# Tuning a minibinder against a fungal HD domain protein

The target is an HD domain-containing protein from Dikarya, and the sequence used here may be just one domain of it. The binding site is a largely helical surface, with hydrophobic side chains bordered by charged residues and loops.

Target sequence: MTEWLKLNNEMLFVACICHDLGASERYNGPQRFEVEGADAAADLLRAFQRSESEVHEVWTAIALHTSPGIAERITRLARLVRNGVLIDFRPAIRAAVEAVDYGITVEDALPRLEIEKVLGDAVVQQAIQTPDTKAPAASWPGILYRSSCDDPTWTGVNRAF

The starting binder has 63 residues, with three strands followed by two helices.

Starting sequence: MSLDEIVVLRGNVDGFEVAVVYREDGKPKVARARSPEQVERLVANPKKAQRRLRDLDEEEEEE

Every structure and every effect on binding described here is computed, with no experimental measurement behind it. Each trial makes its changes in the parent, the best binder up to that point, and is compared with it.

## 1. F16Y and V18A

With F16Y and V18A, predicted affinity is lower, and the starting design remains the parent. The binder's V18, on the second strand, packs against target I17, which alanine only grazes. In the preceding loop, F16 has no steady contact and tyrosine merely brushes target D20. Hydrophobic packing seems to be given up for little in return.

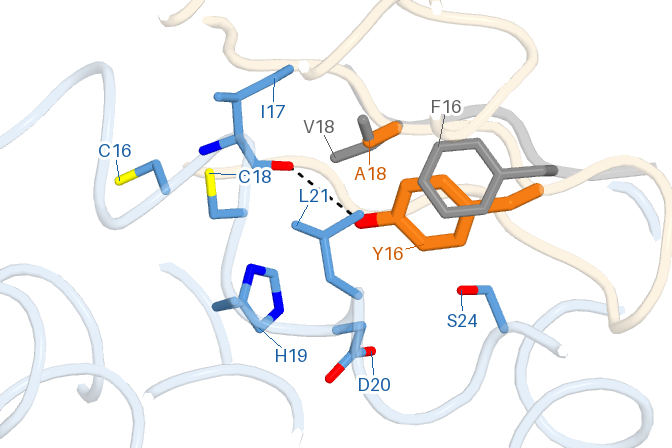
F16Y and V18A near target I17, H19 and D20, with old side chains gray, new ones orange and target residues blue. In every panel, a dashed line is a polar contact in that particular model; a bond that most other predictions lack is treated as absent in the text.

## 2. V7W and E40Y

V7W with E40Y gives much lower predicted affinity, and no reliable pose. The binder's E40, on the first helix, forms a salt bridge with target R26 and a hydrogen bond with target Y27. Tyrosine cannot supply that charge. On the first strand, tryptophan may also be too large where V7 lightly touches target C16 and G84.

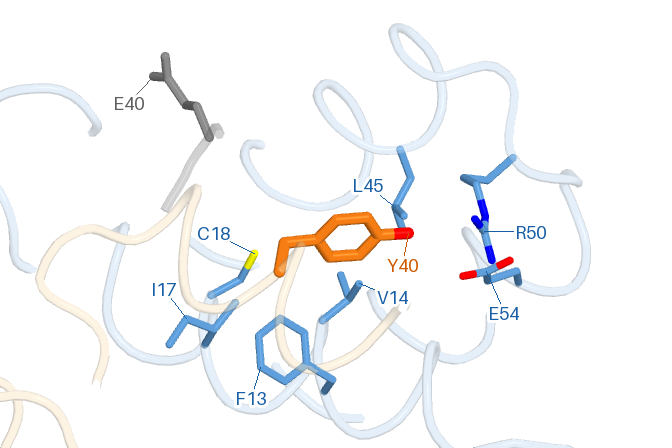
E40Y, laid onto the parent's pose, with target V14, C18 and L45.

## 3. Q38K, K47D and Q50V

Predicted affinity is higher with Q38K, K47D and Q50V, and all three pass into the new parent. On the binder's second helix, V50 still packs against target N9 and F13 but gives up glutamine's hydrogen bond to the N9 backbone. Valine may suit the aromatic ring better. Otherwise the contacts explain little: binder position 38 has no steady partner before or after, and D47 puts a like charge beside target E10, where lysine used to pack.

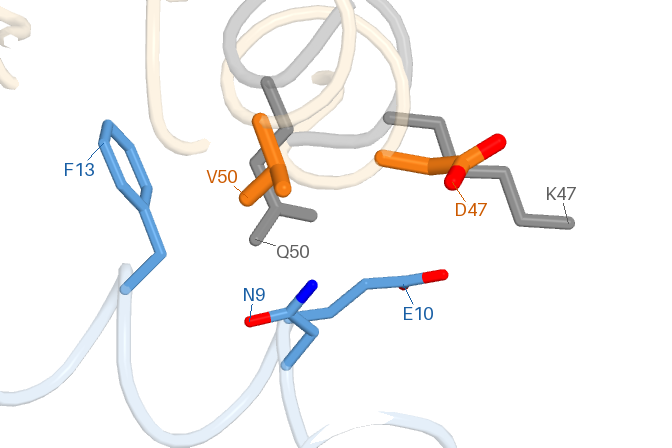
Q50V and K47D beside target N9, E10 and F13.

## 4. L9R and V18T

L9R and V18T leave predicted affinity about the same, so the parent stays. The binder's L9, on the first strand, packs against target C16, H19, V81 and V85. Arginine instead forms a salt bridge with target D20, and its backbone hydrogen-bonds to target D88. Binder T18 still touches target I17. The pose shifts, however, and binder Y22 and P46 lose target F13 and V14 respectively, so gains and losses may cancel.

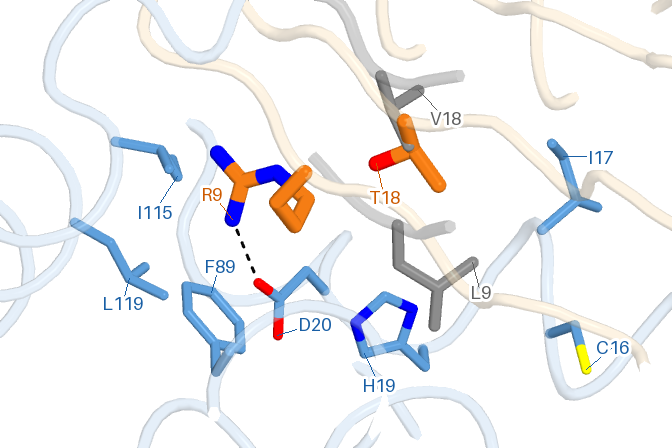
L9R and V18T with target I17, H19, D20 and I115, the old binder laid onto the new pose.

## 5. M1F and P46L

Combining M1F and P46L makes predicted affinity far lower, and the binder cannot be placed with confidence. In the parent, M1 touches target V97, while P46 rests on target E10 and V14 at the start of the binder's second helix. Proline suits a helix's first turn, and leucine may disturb that geometry, though the terminal phenylalanine could contribute.

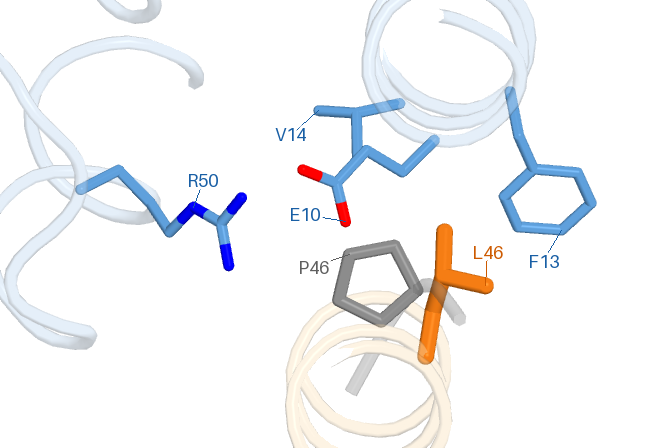
P46L near target E10, F13 and V14.

## 6. L9R, R10P and N12P

L9R, R10P and N12P yield sharply lower predicted affinity and an uncertain pose. The binder's R10 pairs with target D88 and hydrogen-bonds to the backbone of target L110 and P111, whereas its N12 only skims the surface. Since L9R was tolerated in trial 4, suspicion falls on the prolines, which remove the R10 side chain and constrain the end of the strand.

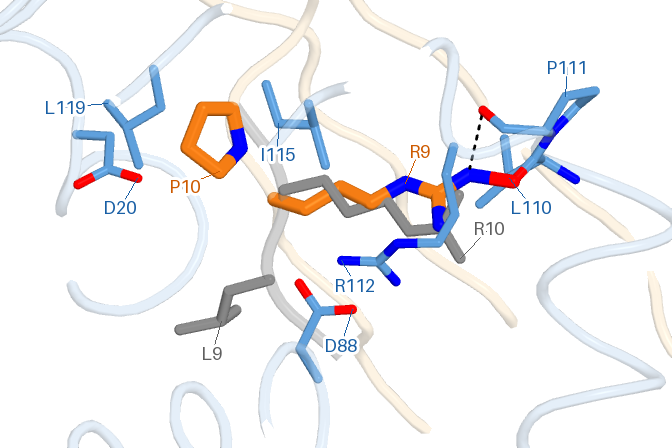
L9R and R10P among target D20, D88, L110 and P111.

## 7. Y22W and P46I

For Y22W with P46I, predicted affinity is again much lower, with no dependable model of the complex. The binder's Y22, on the second strand, packs against target L12 and F13, where tryptophan may not fit. Binder P46 is also replaced, as in trial 5, which hints that its ring matters beside target V14.

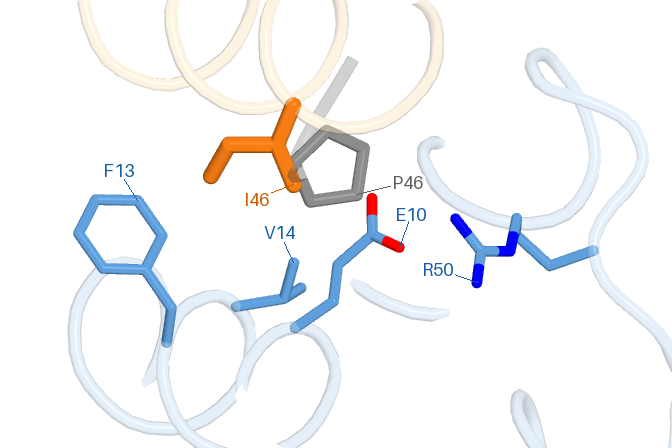
P46I with target E10, F13 and V14.

## 8. L9S and E40A

L9S and E40A bring far lower predicted affinity and leave the pose unresolved. Serine is too short to reproduce either leucine's packing against target C16, V81 and V85 or arginine's reach to target D20. Alanine cannot engage target R26 and Y27 as the binder's E40 does. Either loss could be responsible.

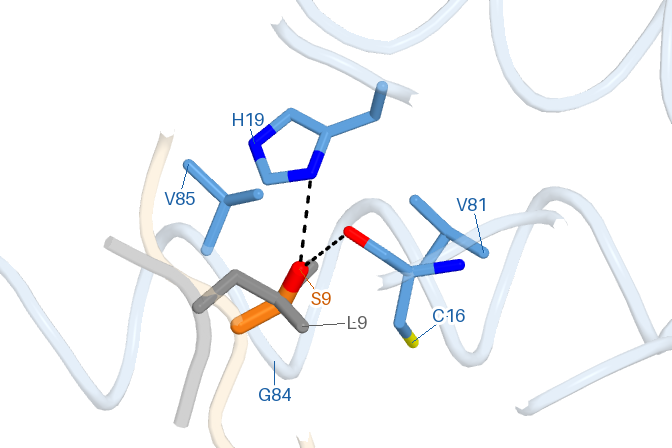
L9S facing target C16, H19, V81 and V85.

## 9. L3F and V39F

Predicted affinity is substantially lower with L3F and V39F, and no convincing pose emerges. The binder's V39, on the first helix, nestles among target I17, C18 and L21, so a phenyl ring there could push the helix away. The effect of enlarging binder L3, a loop residue touching target V97, cannot be separated out.

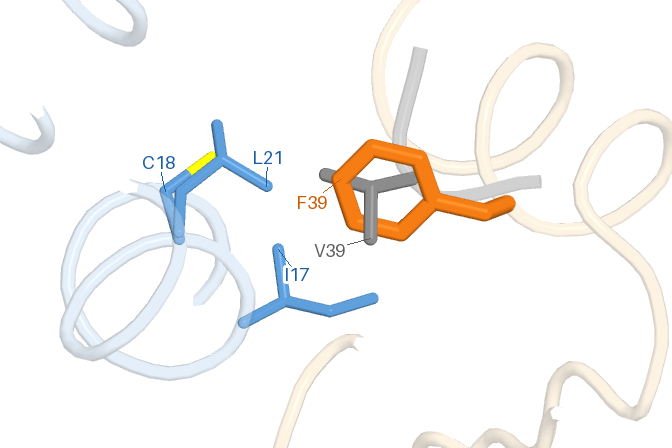
V39F against target I17, C18 and L21.

## 10. I6V, G11A and A49V

Together, I6V, G11A and A49V give much lower predicted affinity, without a trustworthy pose. Each is a small chemical step. Valine shortens the binder's I6 where it meets target I87 and Y102, alanine restricts a loop glycine, and valine enlarges the binder's A49 against target F13. The fit may be tight at any of these places.

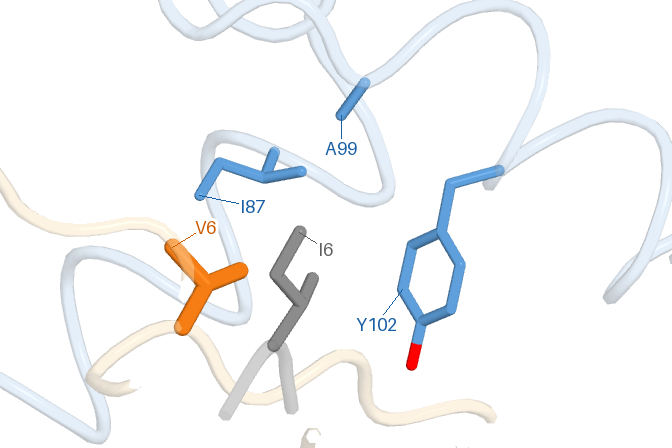
I6V near target I87, A99 and Y102.

## 11. E5D, R23Y and R32Y

E5D, R23Y and R32Y leave predicted affinity far lower. On the binder's first strand, D5 trades packing on target L5 for a hydrogen bond to target T2. Binder Y23 keeps arginine's contact with target Y102, but Y32, on the third strand, loses target L110 and only brushes I17. Lost packing may contribute, though it hardly explains so large a drop.

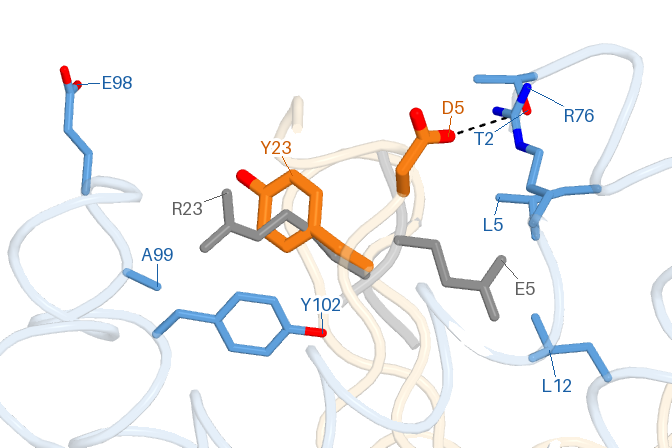
E5D and R23Y with target T2, L5 and Y102.

## 12. E5M and V50E

With E5M and V50E, predicted affinity is much lower and the binder's placement is in doubt. Methionine replaces the binder glutamate that lies against target L5. At binder position 50, glutamate brings a charge next to target F13, where uncharged glutamine and valine both pack. That seems the poorer chemical match, although neither change is tested alone.

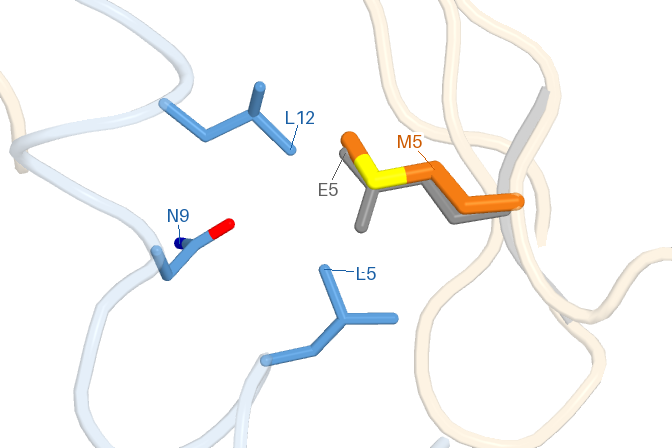
E5M near target L5, N9 and L12.

## 13. E5V and L9R

E5V with L9R has higher predicted affinity and becomes the parent. The binder's R9 again forms a salt bridge with target D20 and a backbone hydrogen bond to D88, and packs against target F89 and I115. Binder V7 gains a backbone hydrogen bond to target G84, as it did in trial 4. V5 gives up glutamate's contact with target L5 and lightly touches a hydrophobic patch including target L12, L80 and I87.

L9R gave no net gain alongside V18T, so its partners seem to matter. Strand-favoring valine at binder position 5 may help, as may keeping V18.

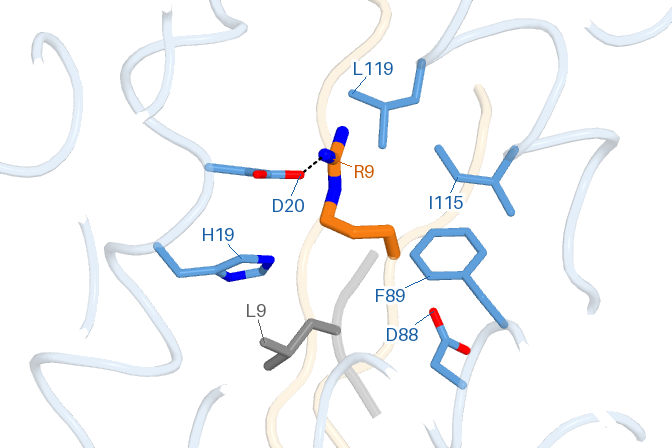
L9R with target D20, D88, F89 and I115, the old binder laid onto the new pose.

## 14. R9P, R10M and L56F

R9P, R10M and L56F send predicted affinity far lower. Binder P9 still packs against target F89 and I115, but it lacks both a charge and a backbone NH, and the bonds to target D20 and D88 disappear. Binder M10 loses the hydrogen bond to the backbone of target P111, and F56, in the tail, loses target L110. Hydrophobic contact apparently cannot replace these polar links.

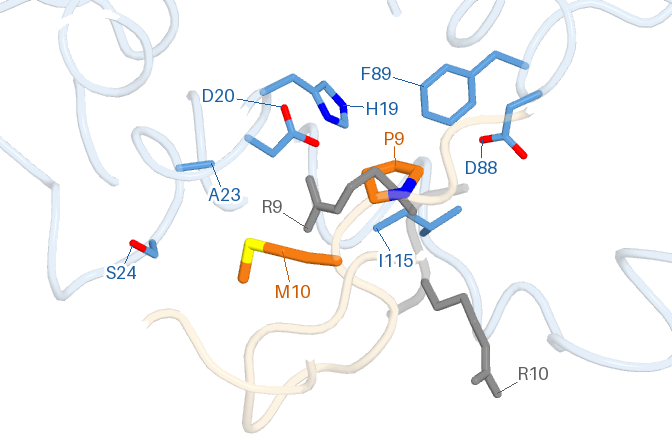
R9P and R10M near target D20, D88, F89 and I115.

## 15. G11L, V43W and D47K

Predicted affinity is much lower for G11L, V43W and D47K, which produce no credible pose. The binder's V43 sits between target V14 and F48, where tryptophan probably lacks room, and leucine may strain the loop at binder G11. Restoring lysine beside target E10 should relieve charge repulsion, but any benefit is hidden.

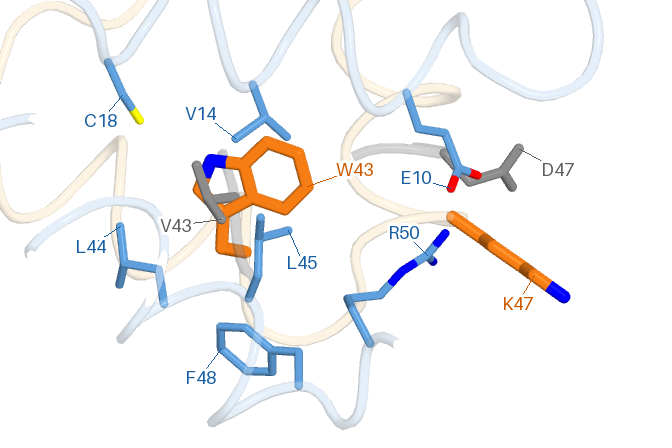
V43W and D47K with target E10, V14 and F48.

## 16. G15V and P46E

The pair G15V and P46E gives far lower predicted affinity and no well-defined complex. The binder's G15 scarcely touches target V118, but its loop may need glycine's flexibility. Glutamate removes the ring of binder P46 and adds negative charge near target E10. Hydrophobic and acidic replacements for this proline have now both fared poorly, always alongside another change.

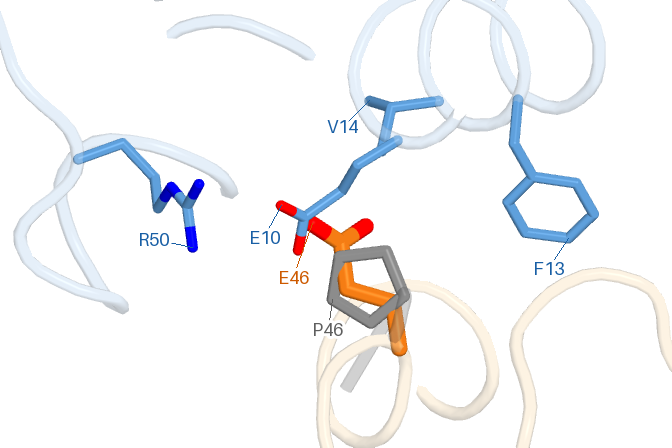
P46E beside target E10, F13 and V14.

## 17. E40F and A49F

E40F and A49F result in much lower predicted affinity, and the pose is unreliable. Like tyrosine and alanine before it, phenylalanine at binder position 40 cannot pair with target R26. At binder position 49, it adds bulk where alanine already reaches target F13, probably crowding the second helix.

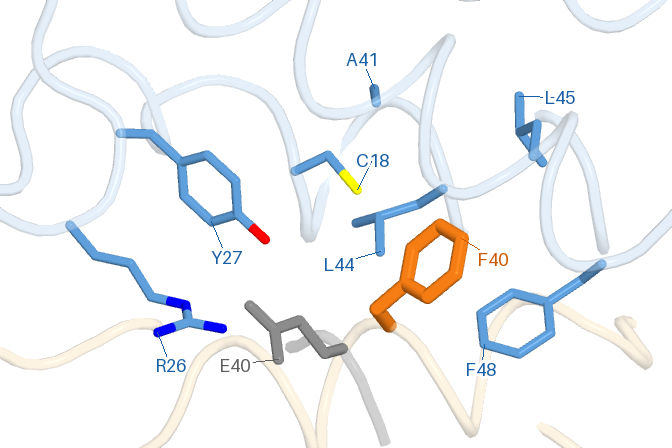
E40F, laid onto the parent's pose, with target R26, Y27 and L44.

## 18. V39I, A44S and L56M

With V39I, A44S and L56M, predicted affinity is far lower. Binder I39 keeps target I17 and L21 but loses C18, while S44 still touches target F48. Binder M56 makes no steady contact, whereas leucine packs against target T105, V106, A109 and L110. Elsewhere, the binder's R9 loses its hydrogen bond to target D88. A released tail and a slightly displaced helix could both contribute.

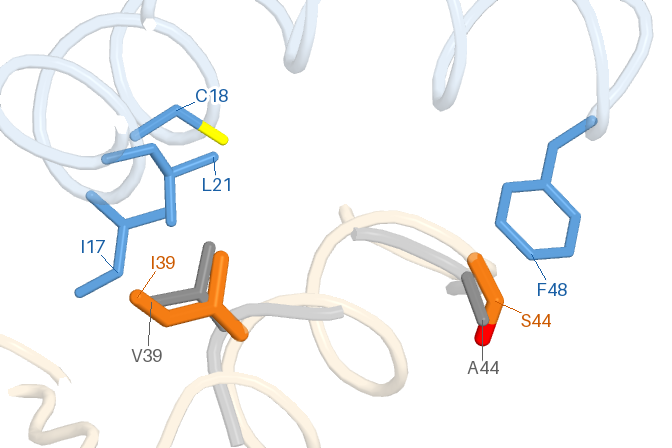
V39I and A44S against target I17, C18, L21 and F48.

## What the target wants

The best design comes from trial 13 and carries E5V, L9R, Q38K, K47D and Q50V. Its interface is modelled with confidence, and its predicted affinity is much higher than the starting design's.

Final sequence: MSLDVIVVRRGNVDGFEVAVVYREDGKPKVARARSPEKVERLVANPDKAVRRLRDLDEEEEEE

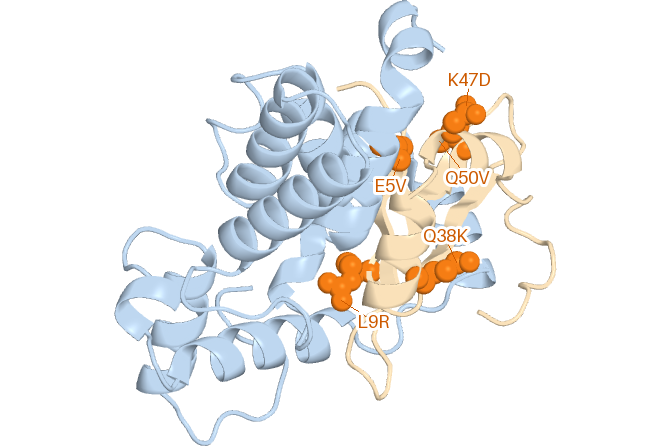
The final complex, with the target pale blue, the binder pale orange and side chains that differ from the start as orange spheres.

Because the changes came in groups, the preferences at individual positions are inferences. The predictions favor compact hydrophobic side chains along the target's F13, V14, I17 and F48, supplied by binder V18, V20, V39, L42, V43, A49 and V50. They also favor keeping the binder's P46 against target V14, Y22 against target F13, I6 against target I87 and Y102, and L56 against target V106 and L110.

Around that packing, the predictions favor specific polar partners: binder E40 for target R26 and Y27, binder R10 for the target backbone at P111, and binder R9, in combination with V5, for target D20. The first strand should keep its backbone free to hydrogen-bond with target G84 and D88.

The predictions argue against large aromatics at binder positions 7, 39, 40, 43 and 49, prolines at 9 and 10, a charge at 50, and replacing the loop glycines at 11 and 15.